# Fitting a nanobody to a surface of mixed charge

How do you grip a surface where positive charge, negative charge and nonpolar patches lie side by side? That is the problem posed by this DUF2513 domain-containing protein from a Gemmatimonadales bacterium, where a helix bearing arginine and lysine runs beside an acidic loop.

Here is the target: MKRDSILLARILKTIEAAPYDFSDTPLDLDLEGYSEDAIAYHVLLLHEAGMITASTHGISDDGRIRPRPIRLTWKGHEYLERTANGMSEEA

And here is our starting nanobody: QVQLQESGGGLVQPGGSLRLSCAASGSTSRIFATGWYRQAPGKQREQVATIFRGGFTLYADSVKGRFTISRDNAKNTVYLQMNSLKPEDTAVYYCNARFFSSPRSASESWGQGTQVTVSS

A model of the two together, with the target as the first chain:
């Protein structure tokens, strides 16, 4: 599955916008134009890059473990601040 | 709940311009992103442009440099300025607003759509 820079930005901006509720409850994402698998893969990539914390123990309807995002890390905030004025271009 | 009203669609020749408007009403204080999607017949709905709280914008590659999204917070209205229109921009354009229905659940509302037709 190809990395989509627009999807990465939408995920990060959605997590940034989420109200802080003093819990580690995962954020429930539904992004039109993207499959559940595409969203999960990009959440995994952001977690591996240290940009978000995520739940990796959730079970989806099909019995597969798909990561769900919780919050931005310090690194995630810094990344968004560096990219705040535009979309990443894909060559 | 959030209600969205689009306006500004129409028929235009290639190279022409249109400005779409999306007025939001209802529980608008929880909106964190507003944007435009489009759907041509027989195709999947695709993202066009989004503006987030704080002014961050995203554009699809196919419209970058030609379309501009902007927001008037006093009117709860988002605009899409579409310049240098091409026949491939022909679609129904839908306004979309994203908001948190609960602290950990993002939801969206859709407008009814407005037709944009680019044809000689």
């Amino acid at each position: 599955m190809k990395r989509d820079s627009i999807l990465l930005a939408r995920i990060l901006k959605t997590i940034e916008a989420a109200p802080y509720d003093f819990s580690d409850t995962p954020l429930d994402l539904d992004l039109e134009g993207y499959s559940e698998d595409a969203i999960a893969y990009h959440v995994l990539l952001l977690h591996e890059a240290g940009m978000i914390t995520a739940s990796t123990h959730g079970i989806s309807d099909d019995g597969r473990i798909r990561p769900r995002p919780i919050r931005l890390t310090w690194k995630g905030h810094e990344y968004l601040e560096r990219t705040a004025n535009g979309m990443s271009e894909e060559a | 709940q959030v209600q969205l009203q689009e306006s500004g669609g129409g028929l235009v020749q290639p190279g022409g311009s249109l400005r779409l408007s999306c007025a939001a009403s209802g529980s608008t204080s929880r909106i964190f992103a507003t944007g435009w999607y489009r759907q041509a017949p027989g195709k999947q709905r695709e993202q066009v442009a989004t503006i987030f709280r704080g002014g961050f914008t995203l554009y699809a590659d196919s419209v970058k440099g030609r379309f501009t999204i902007s927001r008037d917070n006093a009117k709860n209205t988002v605009y899409l300025q579409m310049n240098s229109l091409k026949p491939e921009d022909t679609a129904v354009y839908y306004c979309n607003a994203r908001f948190f229905s609960s602290p950990r659940s993002a939801s969206e509302s859709w407008g009814q759509g407005t037709q944009v037709t680019v044809s000689s």

Every structure is computed, and every effect comes from a model's assessment of the interface, with nothing measured. Residues are numbered sequentially along each chain, without an antibody numbering scheme. We compare each mutant with the template, the best design up to that point.

## 1. Position 98 in CDR3

Glutamate in place of Arg98 may make the binder more potent than the starting template. The arginine hydrogen-bonds to the backbone of target Asp30 and touches Leu31, but sits close to the target's Arg10. Glutamate gives up those contacts and forms a salt bridge with Arg10. Turning repulsion into attraction probably explains the gain, and this mutant becomes the template.

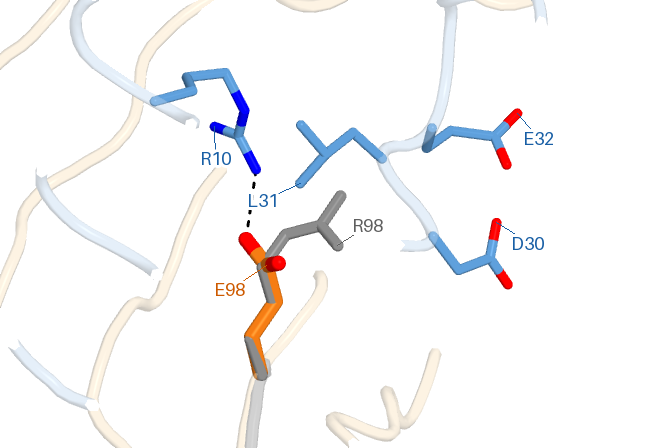
Glutamate in place of Arg98 near target Arg10, Asp30, Leu31 and Glu32, with the old side chain gray, the new one orange and target residues blue. Throughout, dashed lines are the polar contacts of just the one model drawn; some don't hold up in repeat predictions, and the text doesn't count them.

## 2. Position 32 in CDR1

The sequence with leucine in place of Phe32 is predicted to bind more loosely. Phenylalanine lies against Thr14 and Ala17 on the target helix, whereas leucine reaches only Thr14. Contacts also shift elsewhere, but the smaller side chain seems to cover this patch less well. We keep Phe32.

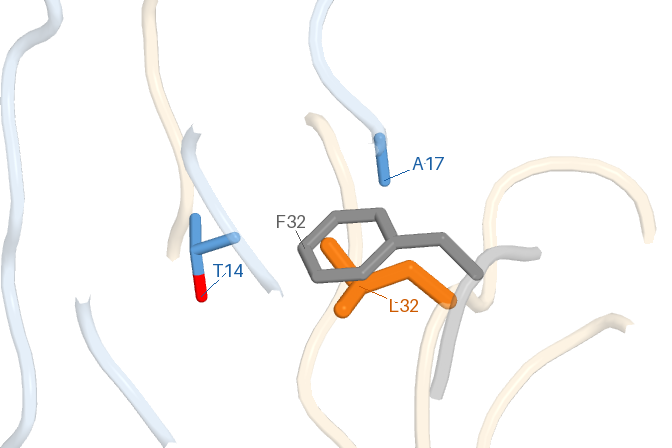
Leucine in place of Phe32, beside target Thr14 and Ala17.

## 3. Position 52 in CDR2

Now leucine in place of Phe52: predicted binding goes down sharply. The ring rests against target Arg10 and Lys13, and without it the model cannot place the binder reliably. A flat aromatic face may suit these long, positively charged side chains better than a branched one does. The template stands.

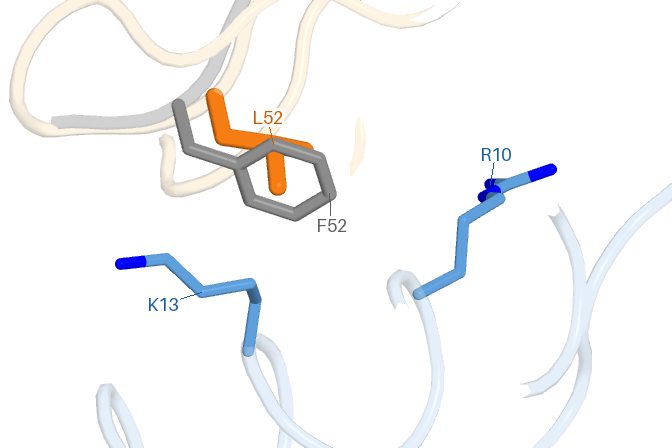
Leucine in place of Phe52, with target Arg10 and Lys13.

## 4. Positions 52 and 56 in CDR2

Tyrosine in place of both Phe52 and Phe56 increases the computed affinity. Tyr52 stays against target Lys13 but leaves Arg10. Tyr56 keeps Lys13, Thr83 and Ala84, trades Ala9 for Leu80, and hydrogen-bonds to Thr83. Adding a hydroxyl while preserving the ring is a plausible benefit, though we cannot divide the credit between the substitutions. Both enter the template.

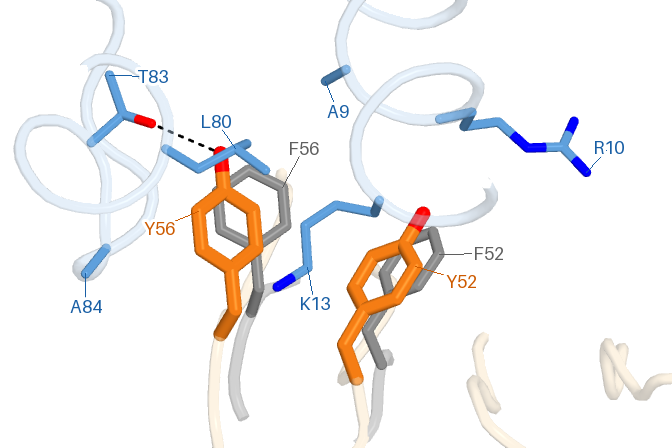
Tyrosine in place of Phe52 and Phe56, with target Ala9, Arg10, Lys13, Leu80, Thr83 and Ala84.

## 5. Position 105 in CDR3

Lysine in place of Ser105 may leave the binder about as potent as the template. Serine only grazes target Leu27 and Asp28, while lysine settles against Asp28. The charges are complementary, yet the closer contact brings no clear benefit, so serine stays.

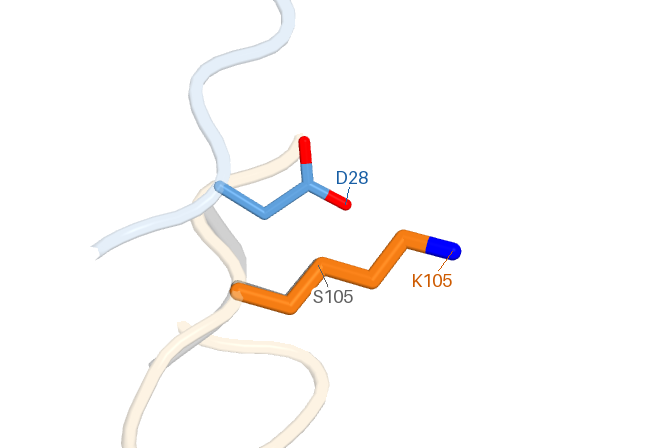
Lysine in place of Ser105, next to target Asp28.

## 6. Position 98 in CDR3

The mutant carrying asparagine in place of Glu98 is expected to hold the target more loosely. Shorter and neutral, asparagine loses the salt bridge and hardly reaches target Arg10. This suggests that polarity alone is not enough here, and we retain glutamate.

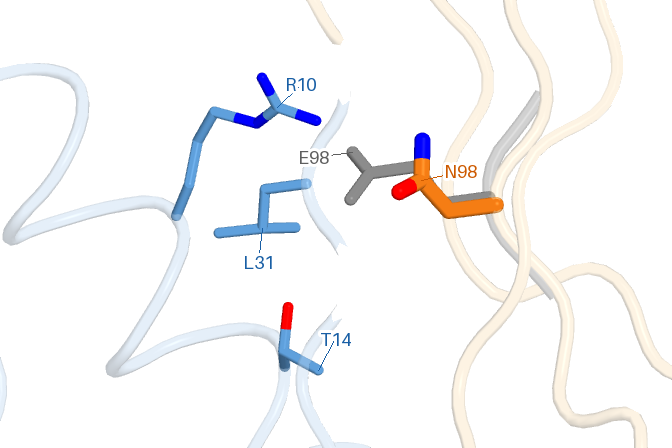
Asparagine in place of Glu98, with target Arg10, Thr14 and Leu31.

## 7. Positions 58 in CDR2 and 108 in CDR3

Take isoleucine in place of Leu58 together with tryptophan in place of Glu108: modelled binding goes down. Isoleucine keeps leucine's contacts with target Ile6 and Ala9 and adds Arg10. Tryptophan lies against target Asp30 and Glu32, but sacrifices glutamate's salt bridge to Arg10 and its hydrogen bond to the Glu32 backbone. I suspect those losses, although this pair cannot isolate them. Neither substitution is kept.

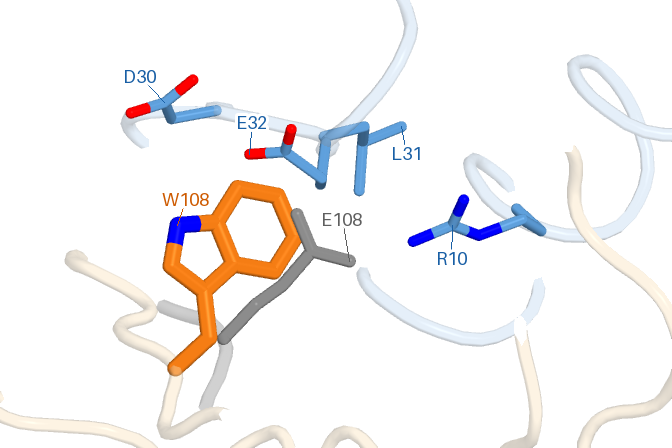
Tryptophan in place of Glu108, with target Arg10, Asp30, Leu31 and Glu32.

## 8. Positions 32 in CDR1 and 56 in CDR2

Aspartate in place of Phe32, combined with arginine in place of Tyr56, greatly decreases the predicted affinity. No dependable complex emerges, so we can only reason from what is removed: one ring against target Thr14 and Ala17, another among Lys13, Leu80, Thr83 and Ala84. Charges may fit both sites poorly, and either could be responsible. The template is unchanged.

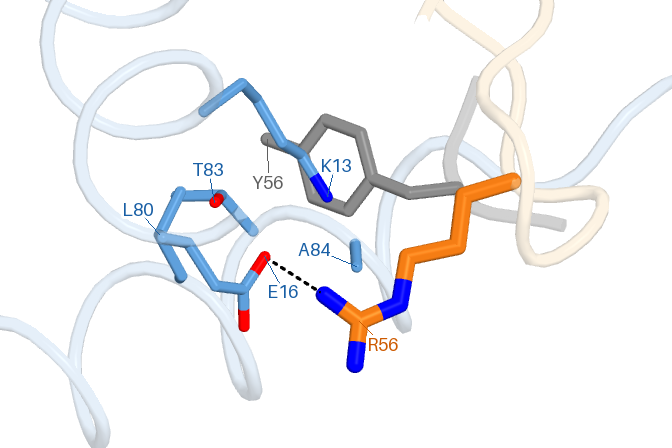
Arginine in place of Tyr56, with target Lys13, Glu16, Leu80, Thr83 and Ala84.

## 9. Position 33 in CDR1

Glycine in place of Ala33 may render the binder more potent. Neither residue makes a persistent contact with the target, so the contacts offer no explanation. Glycine might let the backbone around the binder's Phe32 adjust, but that is conjecture. We carry it forward.

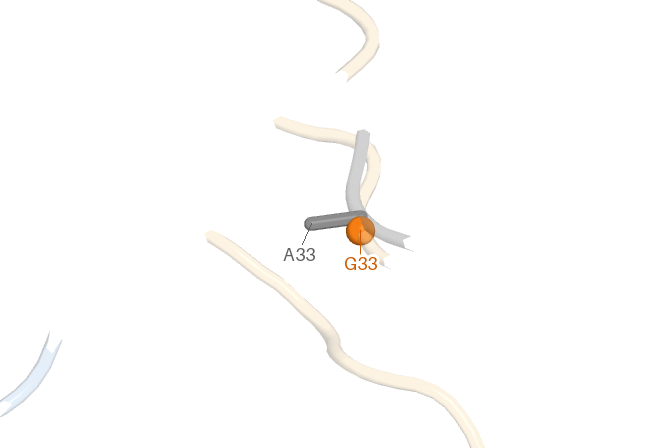
Glycine in place of Ala33, with no target residue close enough to be drawn.

## 10. Positions 58 in CDR2 and 100 in CDR3

The sequence with tyrosine in place of Leu58 and tryptophan in place of Phe100 is predicted to bind far more loosely. In the template, Leu58 meets target Ile6 and Ala9, and Phe100 nestles among Thr14, Ala17, Ala18 and Pro19. The mutant's position on the target is uncertain. Both replacements are larger, so crowding at either site is possible, and we keep neither.

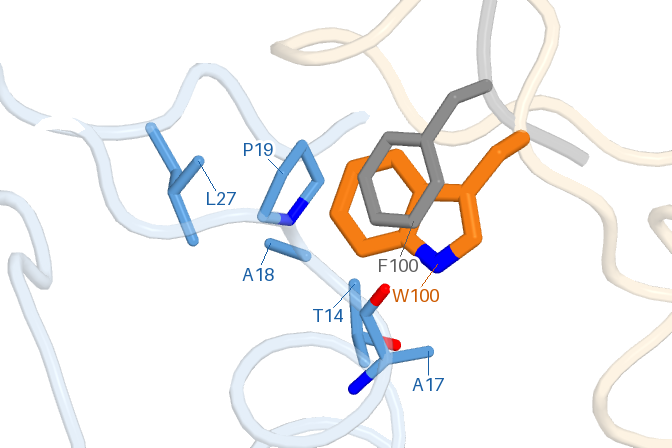
Tryptophan in place of Phe100, with target Thr14, Ala17, Ala18, Pro19 and Leu27.

## 11. Positions 53 in CDR2 and 105 in CDR3

Consider tyrosine in place of Arg53 with arginine in place of Ser105: computed binding stays roughly put. Arg53 only brushes target Lys13 and Ala17, and tyrosine only brushes Lys13. Arg105 forms a salt bridge with target Asp28 that serine cannot make. Perhaps water competes well for these charges at the edge of the site. The template stays.

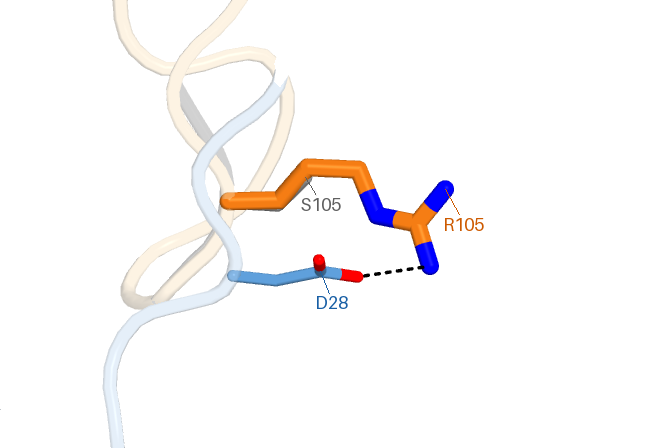
Arginine in place of Ser105, beside target Asp28.

## 12. Position 108 in CDR3

Tyrosine in place of Glu108, on its own, decreases the expected affinity. The ring spreads over target Asp30, Leu31 and Glu32 and hydrogen-bonds to Glu32, but the salt bridge to Arg10 disappears. As with tryptophan, broader contact apparently fails to repay the lost charge pair. We keep Glu108.

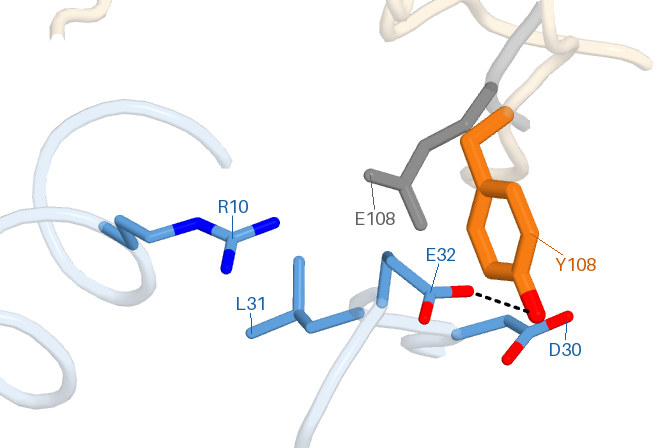
Tyrosine in place of Glu108, with target Arg10, Asp30, Leu31 and Glu32.

## 13. Position 56 in CDR2

Glutamate in place of Tyr56 may make the binder much less potent than the template. It gains a salt bridge with target Lys13 and still touches Ala84, but loses Leu80 and Thr83 and approaches the like-charged Glu16. The binder's Leu58 also loses Ile6 and Ala9. The lost packing and added repulsion probably outweigh the new bridge, so tyrosine remains.

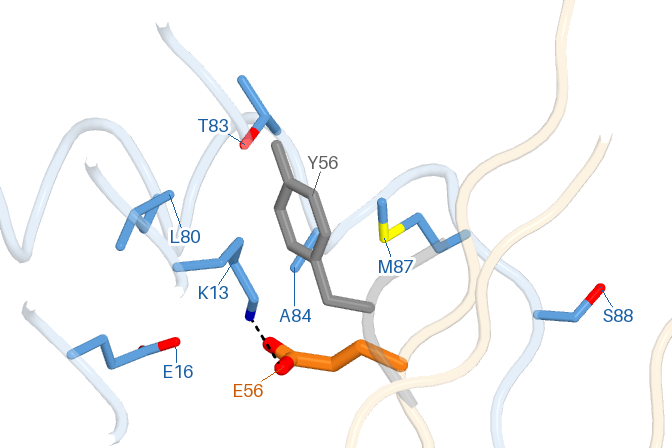
Glutamate in place of Tyr56, with target Lys13, Glu16, Leu80, Thr83, Ala84, Met87 and Ser88.

## 14. Position 103 in CDR3

The mutant with tyrosine in place of Pro103 is modelled as binding about as tightly as the template. Proline skims target Ala18, Pro19 and Leu27, while tyrosine leans on Pro19 and Thr25 and hydrogen-bonds to Asp21. The contacts do not tell us why this brings no gain. We keep proline.

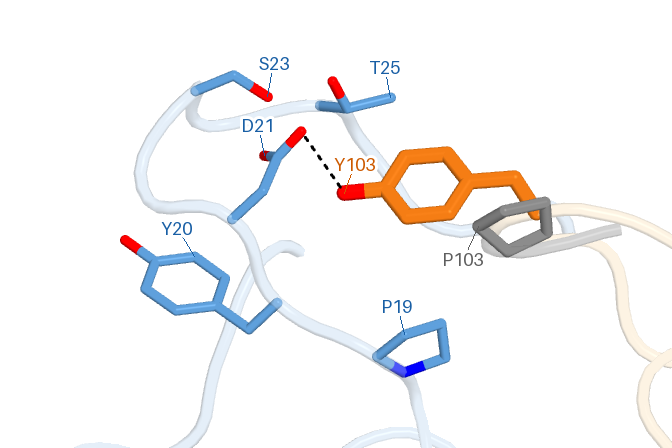
Tyrosine in place of Pro103, with target Pro19, Tyr20, Asp21, Ser23 and Thr25.

## 15. Position 98 in CDR3

With alanine in place of Glu98, predicted binding goes down. The salt bridge to target Arg10 is gone, alanine finds no lasting partner, and the binder's Trp110 loses its hydrogen bond to target Glu32. Alongside arginine and asparagine, this argues that the negative charge itself helps. Glutamate stays.

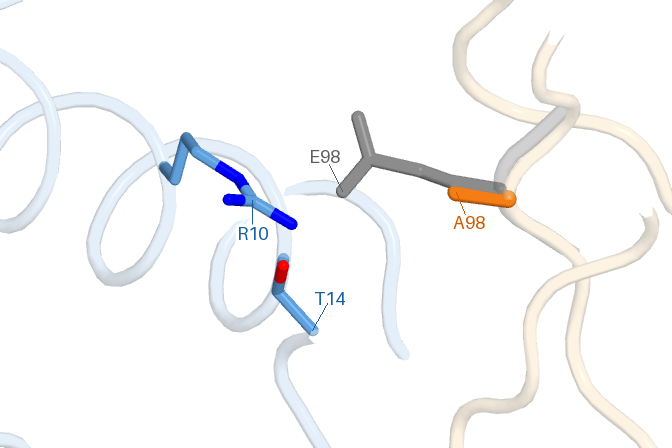
Alanine in place of Glu98, with target Arg10 and Thr14.

## 16. Position 105 in CDR3

Alanine in place of Ser105 leaves the computed affinity essentially unaltered. Both side chains make only glancing contact with target Asp28, so the hydroxyl seems dispensable. We leave the template as it is.

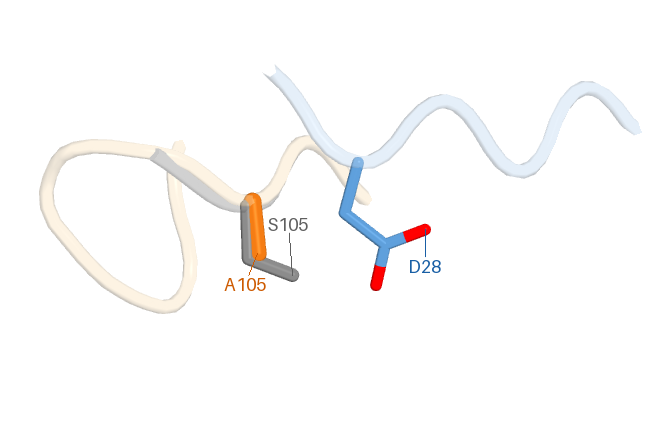
Alanine in place of Ser105, near target Asp28.

## What this target wants

The best design overall is mutant 9, which carries Gly33, Tyr52, Tyr56 and Glu98. Its interface is modelled with confidence, and it is predicted to bind far better than the starting nanobody.

Here is its sequence: QVQLQESGGGLVQPGGSLRLSCAASGSTSRIFGTGWYRQAPGKQREQVATIYRGGYTLYADSVKGRFTISRDNAKNTVYLQMNSLKPEDTAVYYCNAEFFSSPRSASESWGQGTQVTVSS

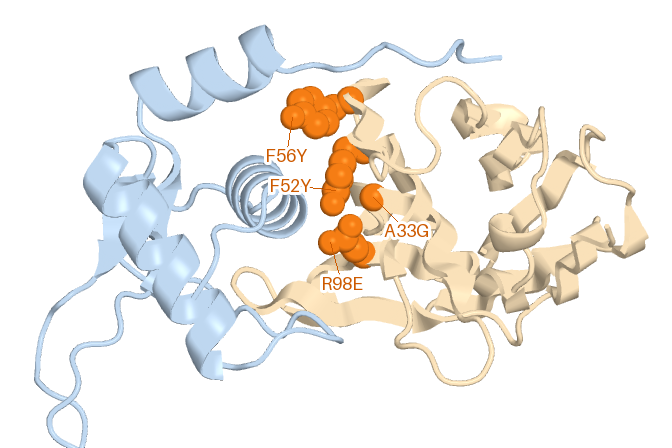
The whole final complex, with the target pale blue, the binder pale orange and side chains that differ from the start as orange spheres.

The predictions favor glutamates at binder positions 98 and 108, both paired with target Arg10. They favor aromatic rings along the helix: Phe32 over Thr14 and Ala17, and tyrosines at 52 and 56 beside Lys13, with Tyr56 also reaching Leu80 and Thr83. Glycine is preferred to alanine at 33, for reasons that remain unclear.

The binder's Leu58 and Phe100 cover nonpolar patches at either end of that helix and are best left alone, though they are only tested in paired substitutions. Its Arg104 hydrogen-bonds to the target backbone but is never varied. Positions 53, 103 and 105 appear to offer little.

The models advise against a positive or neutral residue at 98, an aromatic at 108, leucine at 32 or 52, a charge at 56, and enlarging 58 and 100 together. Above all, they favor charge pairing at the target's Arg10, and rings where the binder meets its Lys13.